# Side-chain replacements in a minibinder against ribosomal RNA small subunit methyltransferase A

The target was ribosomal RNA small subunit methyltransferase A from Bacillota.

Target sequence: MKDIAKKANTMYLLEKYNMKATKKFGQNFLIDLNVVQKIVDCTSIDQQTCVIEIGPGIGALTEQLSYRAGHVVSYEIDIRLKDVLNESLQECTNVEVIFQDFLTVDLKQVVHHYKQHYSKVCIVANLPYYITSDILEHIIISQADIDSIHVMVQKEVALKLTDASYHSPLTFMIEGIGQASLDMTISKNVFSPAPRVDSAILSIMMEKTYNPLLTKILKQAFTQKRKTIYNNLKGLFLENTEKILNECGIDLKTRPEQLTIEDYQKLTHYL

Starting binder sequence: KEEKLKALDAFADSFDKVIEFFDELSDEDLKEILKEFYIFLFGGEEDFEEFDREDFKKAMGKAYRAYHKQLKELEEE

In silico complex, binder last:
């Protein structure tokens, strides 16, 4: 189907497959072709790129990605979309749809496979906001050789994750692999049904190999959100905790969110 | 099969309403409401003070994945 993201074409598919009556877990479909094309423009993909898409929905973004990329592989958790995507994407010859929970995918192996045929592998995702951090963490921890990540999130989430003064386990994990930016804001009115808030494209450019020991430190450091770094890391370093923090130049009364990525990288040397 | 699918649909519809309601609340109001339910269900408040909006989002993500896992298993029967 051409121009899936046009409202008339989206509504045709939703009515034909009774998807409006089966809406679950806040599914919102893109209904503005120009906005979808601008989203693809933000990704900087070309024919030497394989795109791993997470959450194709009815295929509106998938179609536009397929015109730009050399290959698109889409992971869809919702089995009800099988017949919809078979119709909507039937003319897209470079698209493969896999019905699987993305969090169960061996991403490192999948990316290694596509890197044999494409110079770049990029991830593009449009997912319910409450699973986004799990998806990002899975991608980062996998150590897959990905060039960039582009996720649609709530606007305030993108603002928070790109705010230099905001620190969380996820922001430190992102700093451990590269740089995040808010590339585009997206009106809630280009979705059907409209969500309550505007969206944004959060892009992460991969610049570093992720240190998996960082995840272990961050988990321990943020165990109790109102406690100092000393109190949280005692569960890991025990009687050596004060010595280790002093050797890293870290004040014992500092809160976990007040440390730097460099501080956490130093701490990984004691694991 | 049809009864299980109907139950899954009802659960998902209720969960969507819960998500929408909690998205409209401030972090303070959300914590207050969830604290009363947590104390009622589990009998202690110390662990709840470590529960925030991100923990709620993680729980919702688990429910989302469980729903789709069950749906897929039913469709493959």
């Amino acid at each position: 189907m051409k121009d899936i993201a046009k409202k008339a074409n989206t509504m045709y598919l939703l009515e034909k497959y009774n998807m409006k009556a089966t809406k679950k877990f806040g599914q919102n479909f893109l209904i503005d072709l120009n906005v979808v094309q601008k989203i693809v423009d933000c990704t900087s993909i070309d024919q030497q790129t394989c795109v791993i898409e997470i959450g194709p929905g009815i295929g509106a973004l998938t179609e536009q990605l397929s015109y730009r990329a050399g290959h698109v592989v889409s992971y869809e958790i919702d089995i009800r979309l099988k017949d919809v995507l078979n119709e909507s994407l039937q003319e897209c010859t470079n698209v493969e749809v896999i019905f699987q929970d993305f969090l169960t995918v061996d991403l490192k192996q999948v990316v290694h496979h596509y890197k044999q045929h494409y110079s770049k592998v990029c991830i593009v995702a449009n997912l319910p906001y409450y699973i986004t951090s799990d998806i990002l963490e899975h991608i980062i921890i996998s150590q897959a050789d990905i060039d960039s990540i582009h996720v649609m999130v709530q606007k305030e989430v993108a603002l928070k994750l790109t705010d230099a003064s905001y620190h969380s386990p996820l922001t430190f994990m992102i700093e451990g692999i590269g740089q995040a930016s808010l590339d585009m804001t997206i009106s809630k009115n280009v979705f059907s049904p409209a969500p309550r808030v505007d969206s944004a494209i959060l892009s992460i450019m991969m610049e570093k190999t992720y240190n998996p020991l960082l995840t272990k430190i961050l988990k321990q450091a943020f165990t109790q959100k109102r406690k100092t770094i000393y109190n949280n890391l005692k569960g890991l370093f025990l009687e050596n905790t004060e010595k280790i923090l002093n050797e890293c130049g870290i004040d014992l009364k500092t809160r976990p969110e007040q440390l730097t990525i460099e501080d956490y990288q130093k701490l990984t040397h004691y694991l | 099969k049809e009864e299980k699918l109907k139950a899954l649909d009802a659960f998902a519809d209720s969960f969507d309403k819960v998500i929408e309601f909690f998205d409209e609340l401030s972090d303070e109001d959300l914590k207050e409401i969830l604290k009363e339910f947590y104390i009622f269900l589990f009998g202690g408040e110390e662990d709840f003070e470590e529960f925030d909006r991100e923990d709620f989002k993680k729980a919702m993500g688990k429910a989302y994945r469980a729903y789709h896992k069950q749906l897929k298993e039913l469709e493959e029967e």

All structures and changes in binding described here were predicted, not measured.

## 1. E50D+K72R

Judged against the starting design, E50D+K72R conferred essentially no change in predicted binding. The shorter D50, in a binder loop, kept a hydrogen bond to the backbone of target K225 and lay against R226 instead of Q224. In helix 3, R72 bonded to the target backbone at I77 instead of F99. These exchanges may have balanced out, and the starting design remained the current lead.

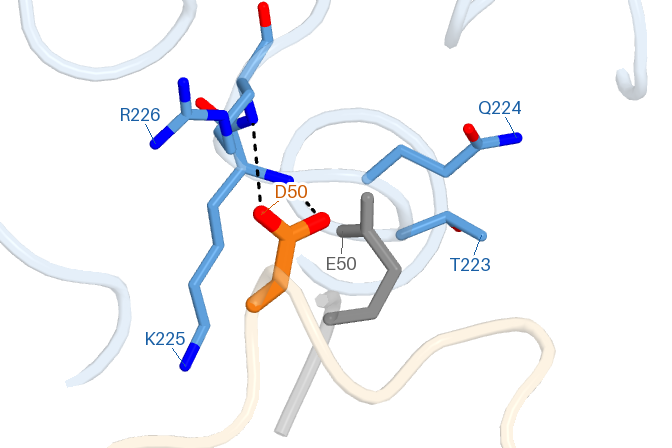
E50D near target Q224, K225 and R226, with the old side chain gray, the new one orange and target residues blue. Only one of the repeated predictions is pictured each time, with dashes for its possible hydrogen bonds; the text counts only contacts that most of the models share.

## 2. L71K

For L71K, predicted binding was about unchanged relative to the current lead. The helix 3 leucine had touched target I79 and R80, whereas lysine retained only R80. New contacts from binder K72 to target I79 and binder A63 to target F25 may have compensated. The replacement was not kept.

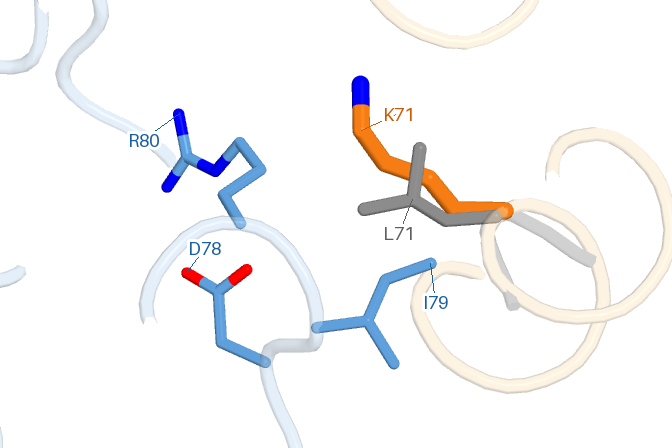
L71K beside target D78, I79 and R80.

## 3. D52F+Y64F

The computed binding outlook for D52F+Y64F was strongly negative, and the variant, lacking a reliable pose, was dropped. Binder loop residue D52 had formed a salt bridge with target K225, which phenylalanine cannot make. Y64, in helix 3, had nestled among target F25, I77, P128, Y130 and I131. Loss of the charge, the tyrosine hydroxyl or both could have been responsible.

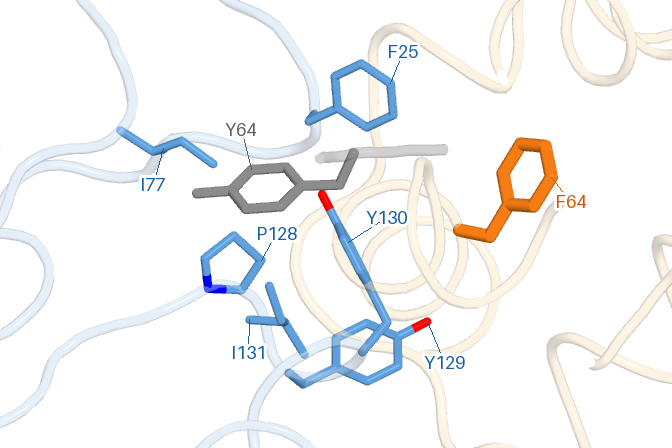
Y64F overlaid on the earlier design's pose, among target F25, I77, P128, Y130 and I131.

## 4. F21N

Computationally, the binder carrying F21N bound more favorably than the current lead, which it replaced. Neither side chain at this helix 1 position contacted the target consistently. Elsewhere, binder Y67 gained a hydrogen bond to target R80 and binder K72 met target I79, while binder D23 lost its contacts with target Y129. A shift in helix packing was possible, but no direct contact explained the gain.

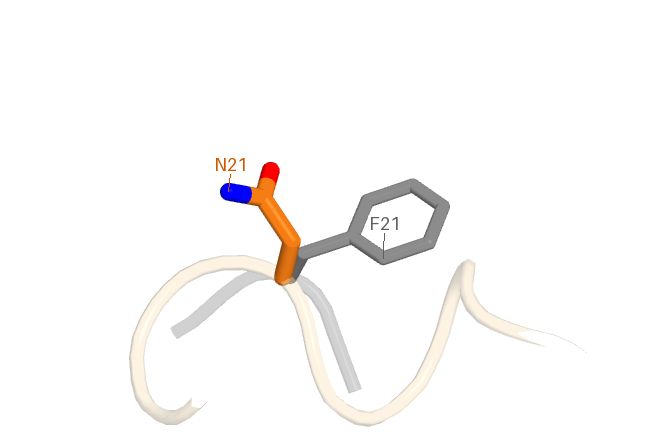
F21N, with no target residue close enough to be drawn.

## 5. D52Y+R65N

Variant D52Y+R65N showed a large loss in predicted affinity and could not be placed reliably, so it was discarded. R65, in helix 3, had lain against target I77, L103 and I131 while pairing with D101. Asparagine offers neither its reach nor its charge. Because D52Y also removed the salt bridge to target K225, neither replacement could be blamed alone.

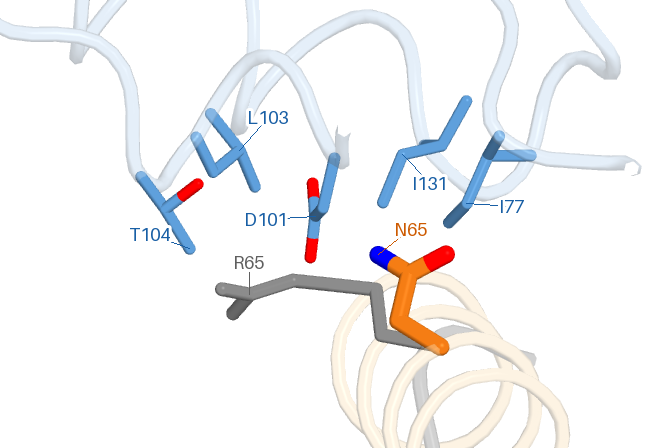
R65N overlaid on the earlier design's pose, near target I77, D101, L103 and I131.

## 6. A12D+R65K

A12D+R65K was predicted to destabilize the complex severely, leaving no dependable pose, and was not retained. A12, in helix 1, had rested against target K24 and F25, where a carboxylate might be poorly suited to the aromatic ring. Lysine preserved the charge at binder position 65 but lacked the broad guanidinium group that had engaged target D101. The two effects were not separated.

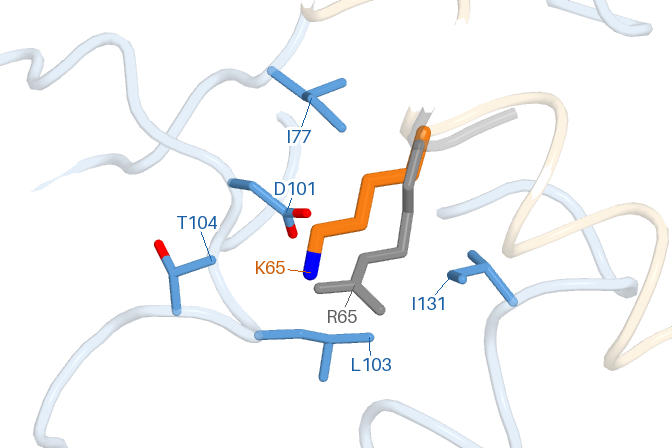
R65K overlaid on the earlier design's pose, near target I77, D101, L103 and I131.

## 7. K58R

Compared with the current lead, K58R conferred no appreciable change in modelled binding. Both lysine and arginine at this helix 3 position formed salt bridges with target D134 and E137, suggesting that the acidic patch accepted either cation. The current lead kept lysine.

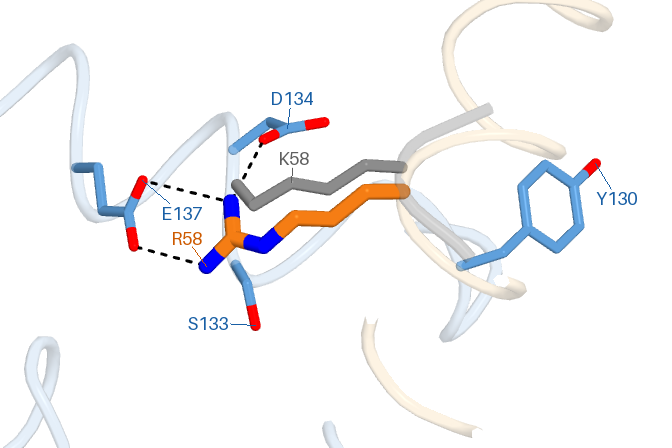
K58R beside target Y130, S133, D134 and E137.

## 8. F15D

With F15D, predicted binding was greatly weakened, and no credible pose emerged. The helix 1 phenylalanine had packed against target F25 and Y130. Aspartate probably both removed this aromatic packing and placed a charge where it was costly to shed water. The replacement was rejected.

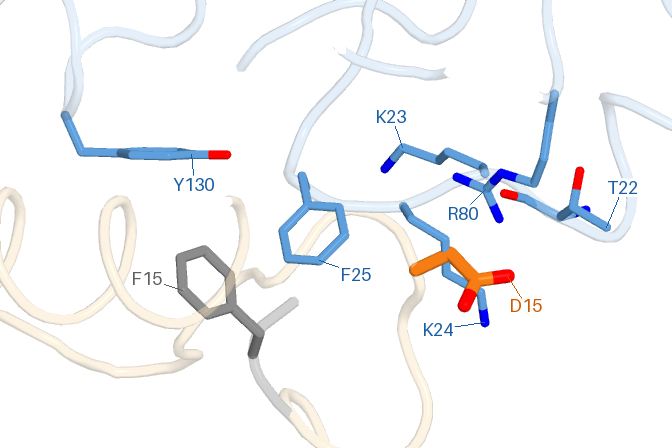
F15D overlaid on the earlier design's pose, near target K24, F25 and Y130.

## 9. D9Y+H68D

For D9Y+H68D, the predicted outlook was much poorer, and the variant was set aside without a trustworthy pose. D9, in helix 1, had formed a salt bridge with target K24, and H68, in helix 3, had contacted target I77 and D78. Losing the bridge or placing an acid beside target D78 could each have contributed.

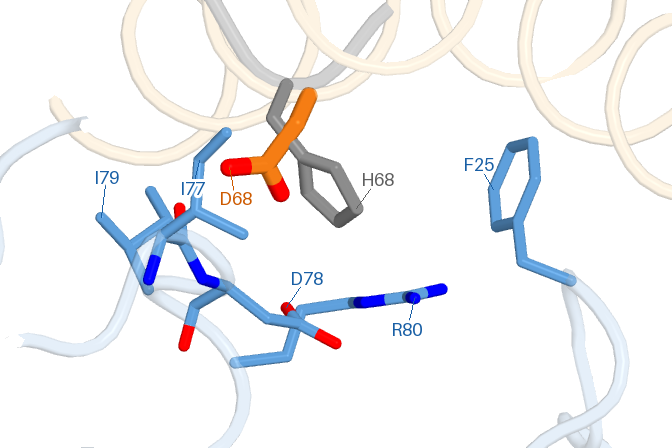
H68D overlaid on the earlier design's pose, near target I77, D78 and I79.

## 10. R65N+L71F

In the computation, the binder carrying R65N+L71F bound far less favorably than the current lead, had no well-defined pose and was not kept. R65N again removed the partner of target D101, while L71F added bulk where leucine had touched target R80. The recurring losses suggested a need for arginine at binder position 65, although it had never been replaced alone.

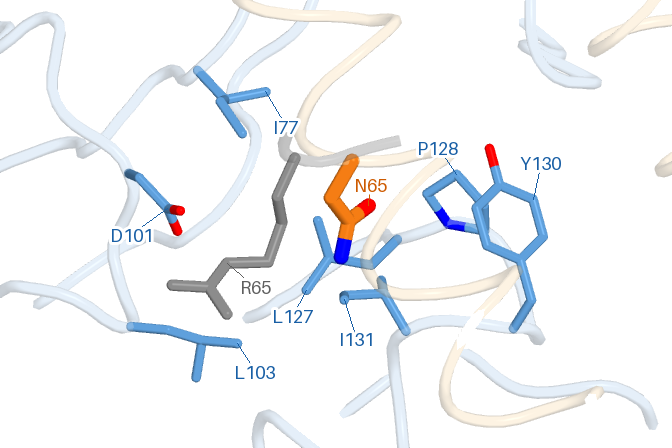
R65N overlaid on the earlier design's pose, with target I77, D101, L103, Y130 and I131.

## 11. K57I+E75L

Variant K57I+E75L gave a gain in predicted affinity and became the current lead. In helix 3, I57 contacted target Y129 and Y130 as lysine had, perhaps suiting their rings better without a charge. L75 only grazed target I79 and R80, whereas glutamate had packed against I79, and binder M60 lost contact with target Y130. The contacts did not reveal which replacement helped.

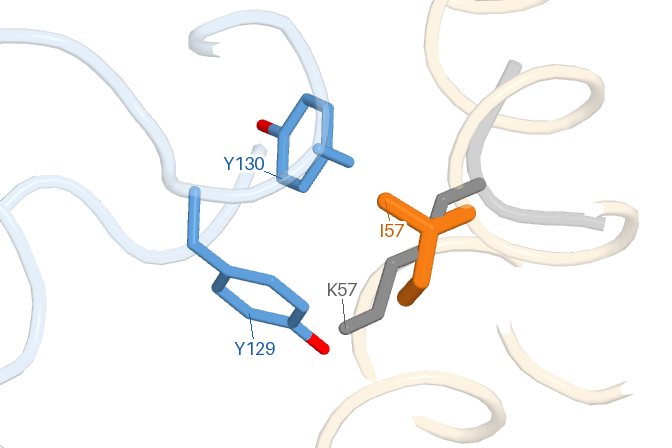
K57I beside target Y129 and Y130.

## 12. D16S+K58R

D16S+K58R was predicted to stabilize the complex, and both replacements were carried forward. In helix 1, D16 had hydrogen-bonded to the backbone of target F25 and G26; the smaller, neutral serine bonded to that of K24 instead. Binder R58 preserved the salt bridges to target D134 and E137. Since K58R alone had been neutral in an earlier lead, D16S was the likelier source of the gain.

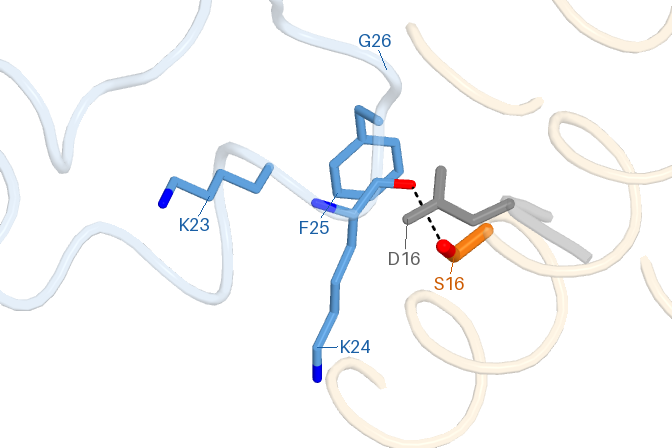
D16S beside target K23, K24, F25 and G26.

## 13. S16A+F22L

Judged against the current lead, S16A+F22L conferred sharply diminished predicted binding and was dropped. Alanine still touched target K24 but had no hydroxyl to bond with its backbone. Further along helix 1, L22 packed against target Y129, which phenylalanine had only brushed. However, binder I19 lost target Y129 and Y130, and binder E24 lost its salt bridge to target R196. Either replacement might have displaced the helix.

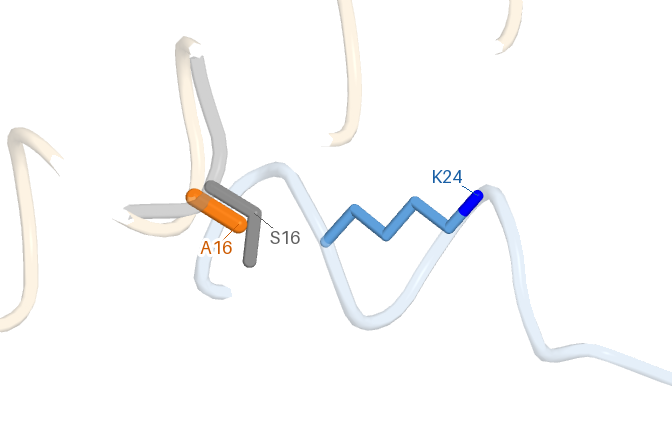
S16A beside target K24.

## 14. I19V

For I19V, modelled binding was weakened relative to the current lead, so isoleucine was retained. This helix 1 residue had spanned target F25, Y129 and Y130, but valine reached only F25, probably because it is one carbon smaller. Target K225 also lost its packing with binder D52 and its salt bridge with binder D55.

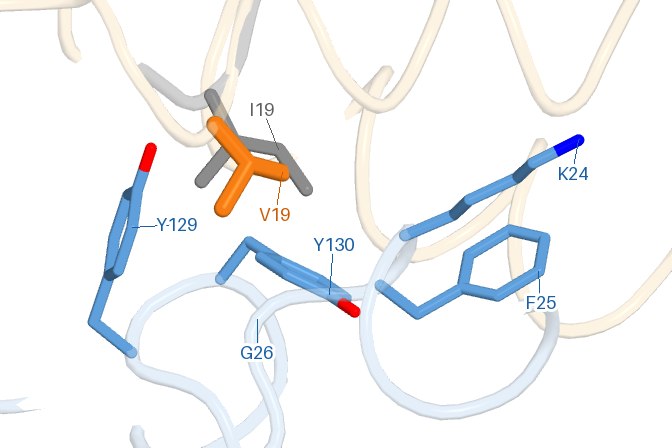
I19V near target F25, Y129 and Y130.

## 15. A12F

The predicted binding outlook for A12F was roughly neutral. The larger helix 1 side chain touched target K24 and G26 as well as F25. In exchange, binder D13 and S16 lost their polar bonds to target K24, and binder F15 lost target F25. The added packing apparently only offset these losses, and the current lead stood.

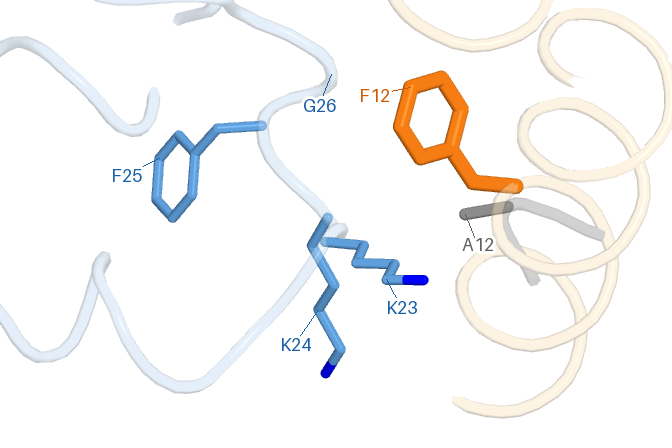
A12F beside target K23, K24, F25 and G26.

## Final design and the target's preferences

The best design carried D16S+F21N+K57I+K58R+E75L. It was predicted to bind far better than the starting design, with a confidently modelled interface.

Final binder sequence: KEEKLKALDAFADSFSKVIENFDELSDEDLKEILKEFYIFLFGGEEDFEEFDREDFIRAMGKAYRAYHKQLKELLEE

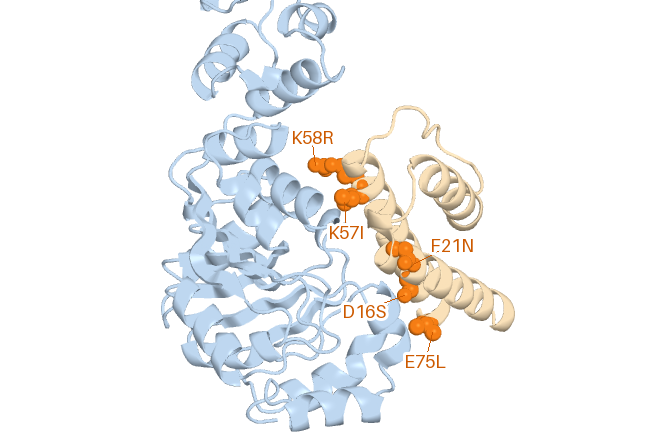
The final complex, with the target pale blue, the binder pale orange and side chains that differ from the start as orange spheres.

The predictions favored hydrophobic coverage of target F25, Y129 and Y130. Single replacements supported an aromatic residue over an acid at binder position 15 and isoleucine over valine at 19. Binder I57, M60 and Y64 extended this surface. At its edge, binder position 16 appeared to need a hydrogen bond to the target backbone, with serine present in the best design.

Around this core, the favored design matched charges: binder D13, E24 and the D52/D55 pair faced target K24, R196 and K225, respectively. Binder R65 paired with target D101, and either lysine or arginine at binder position 58 served target D134 and E137.

The predictions disfavored adding an acid to the hydrophobic core or trimming it. On the less certain evidence of paired replacements, they also argued against exchanging binder D52 for an aromatic residue, altering Y64 or R65, placing an acid at 68, or removing the hydrogen-bonding group at 16.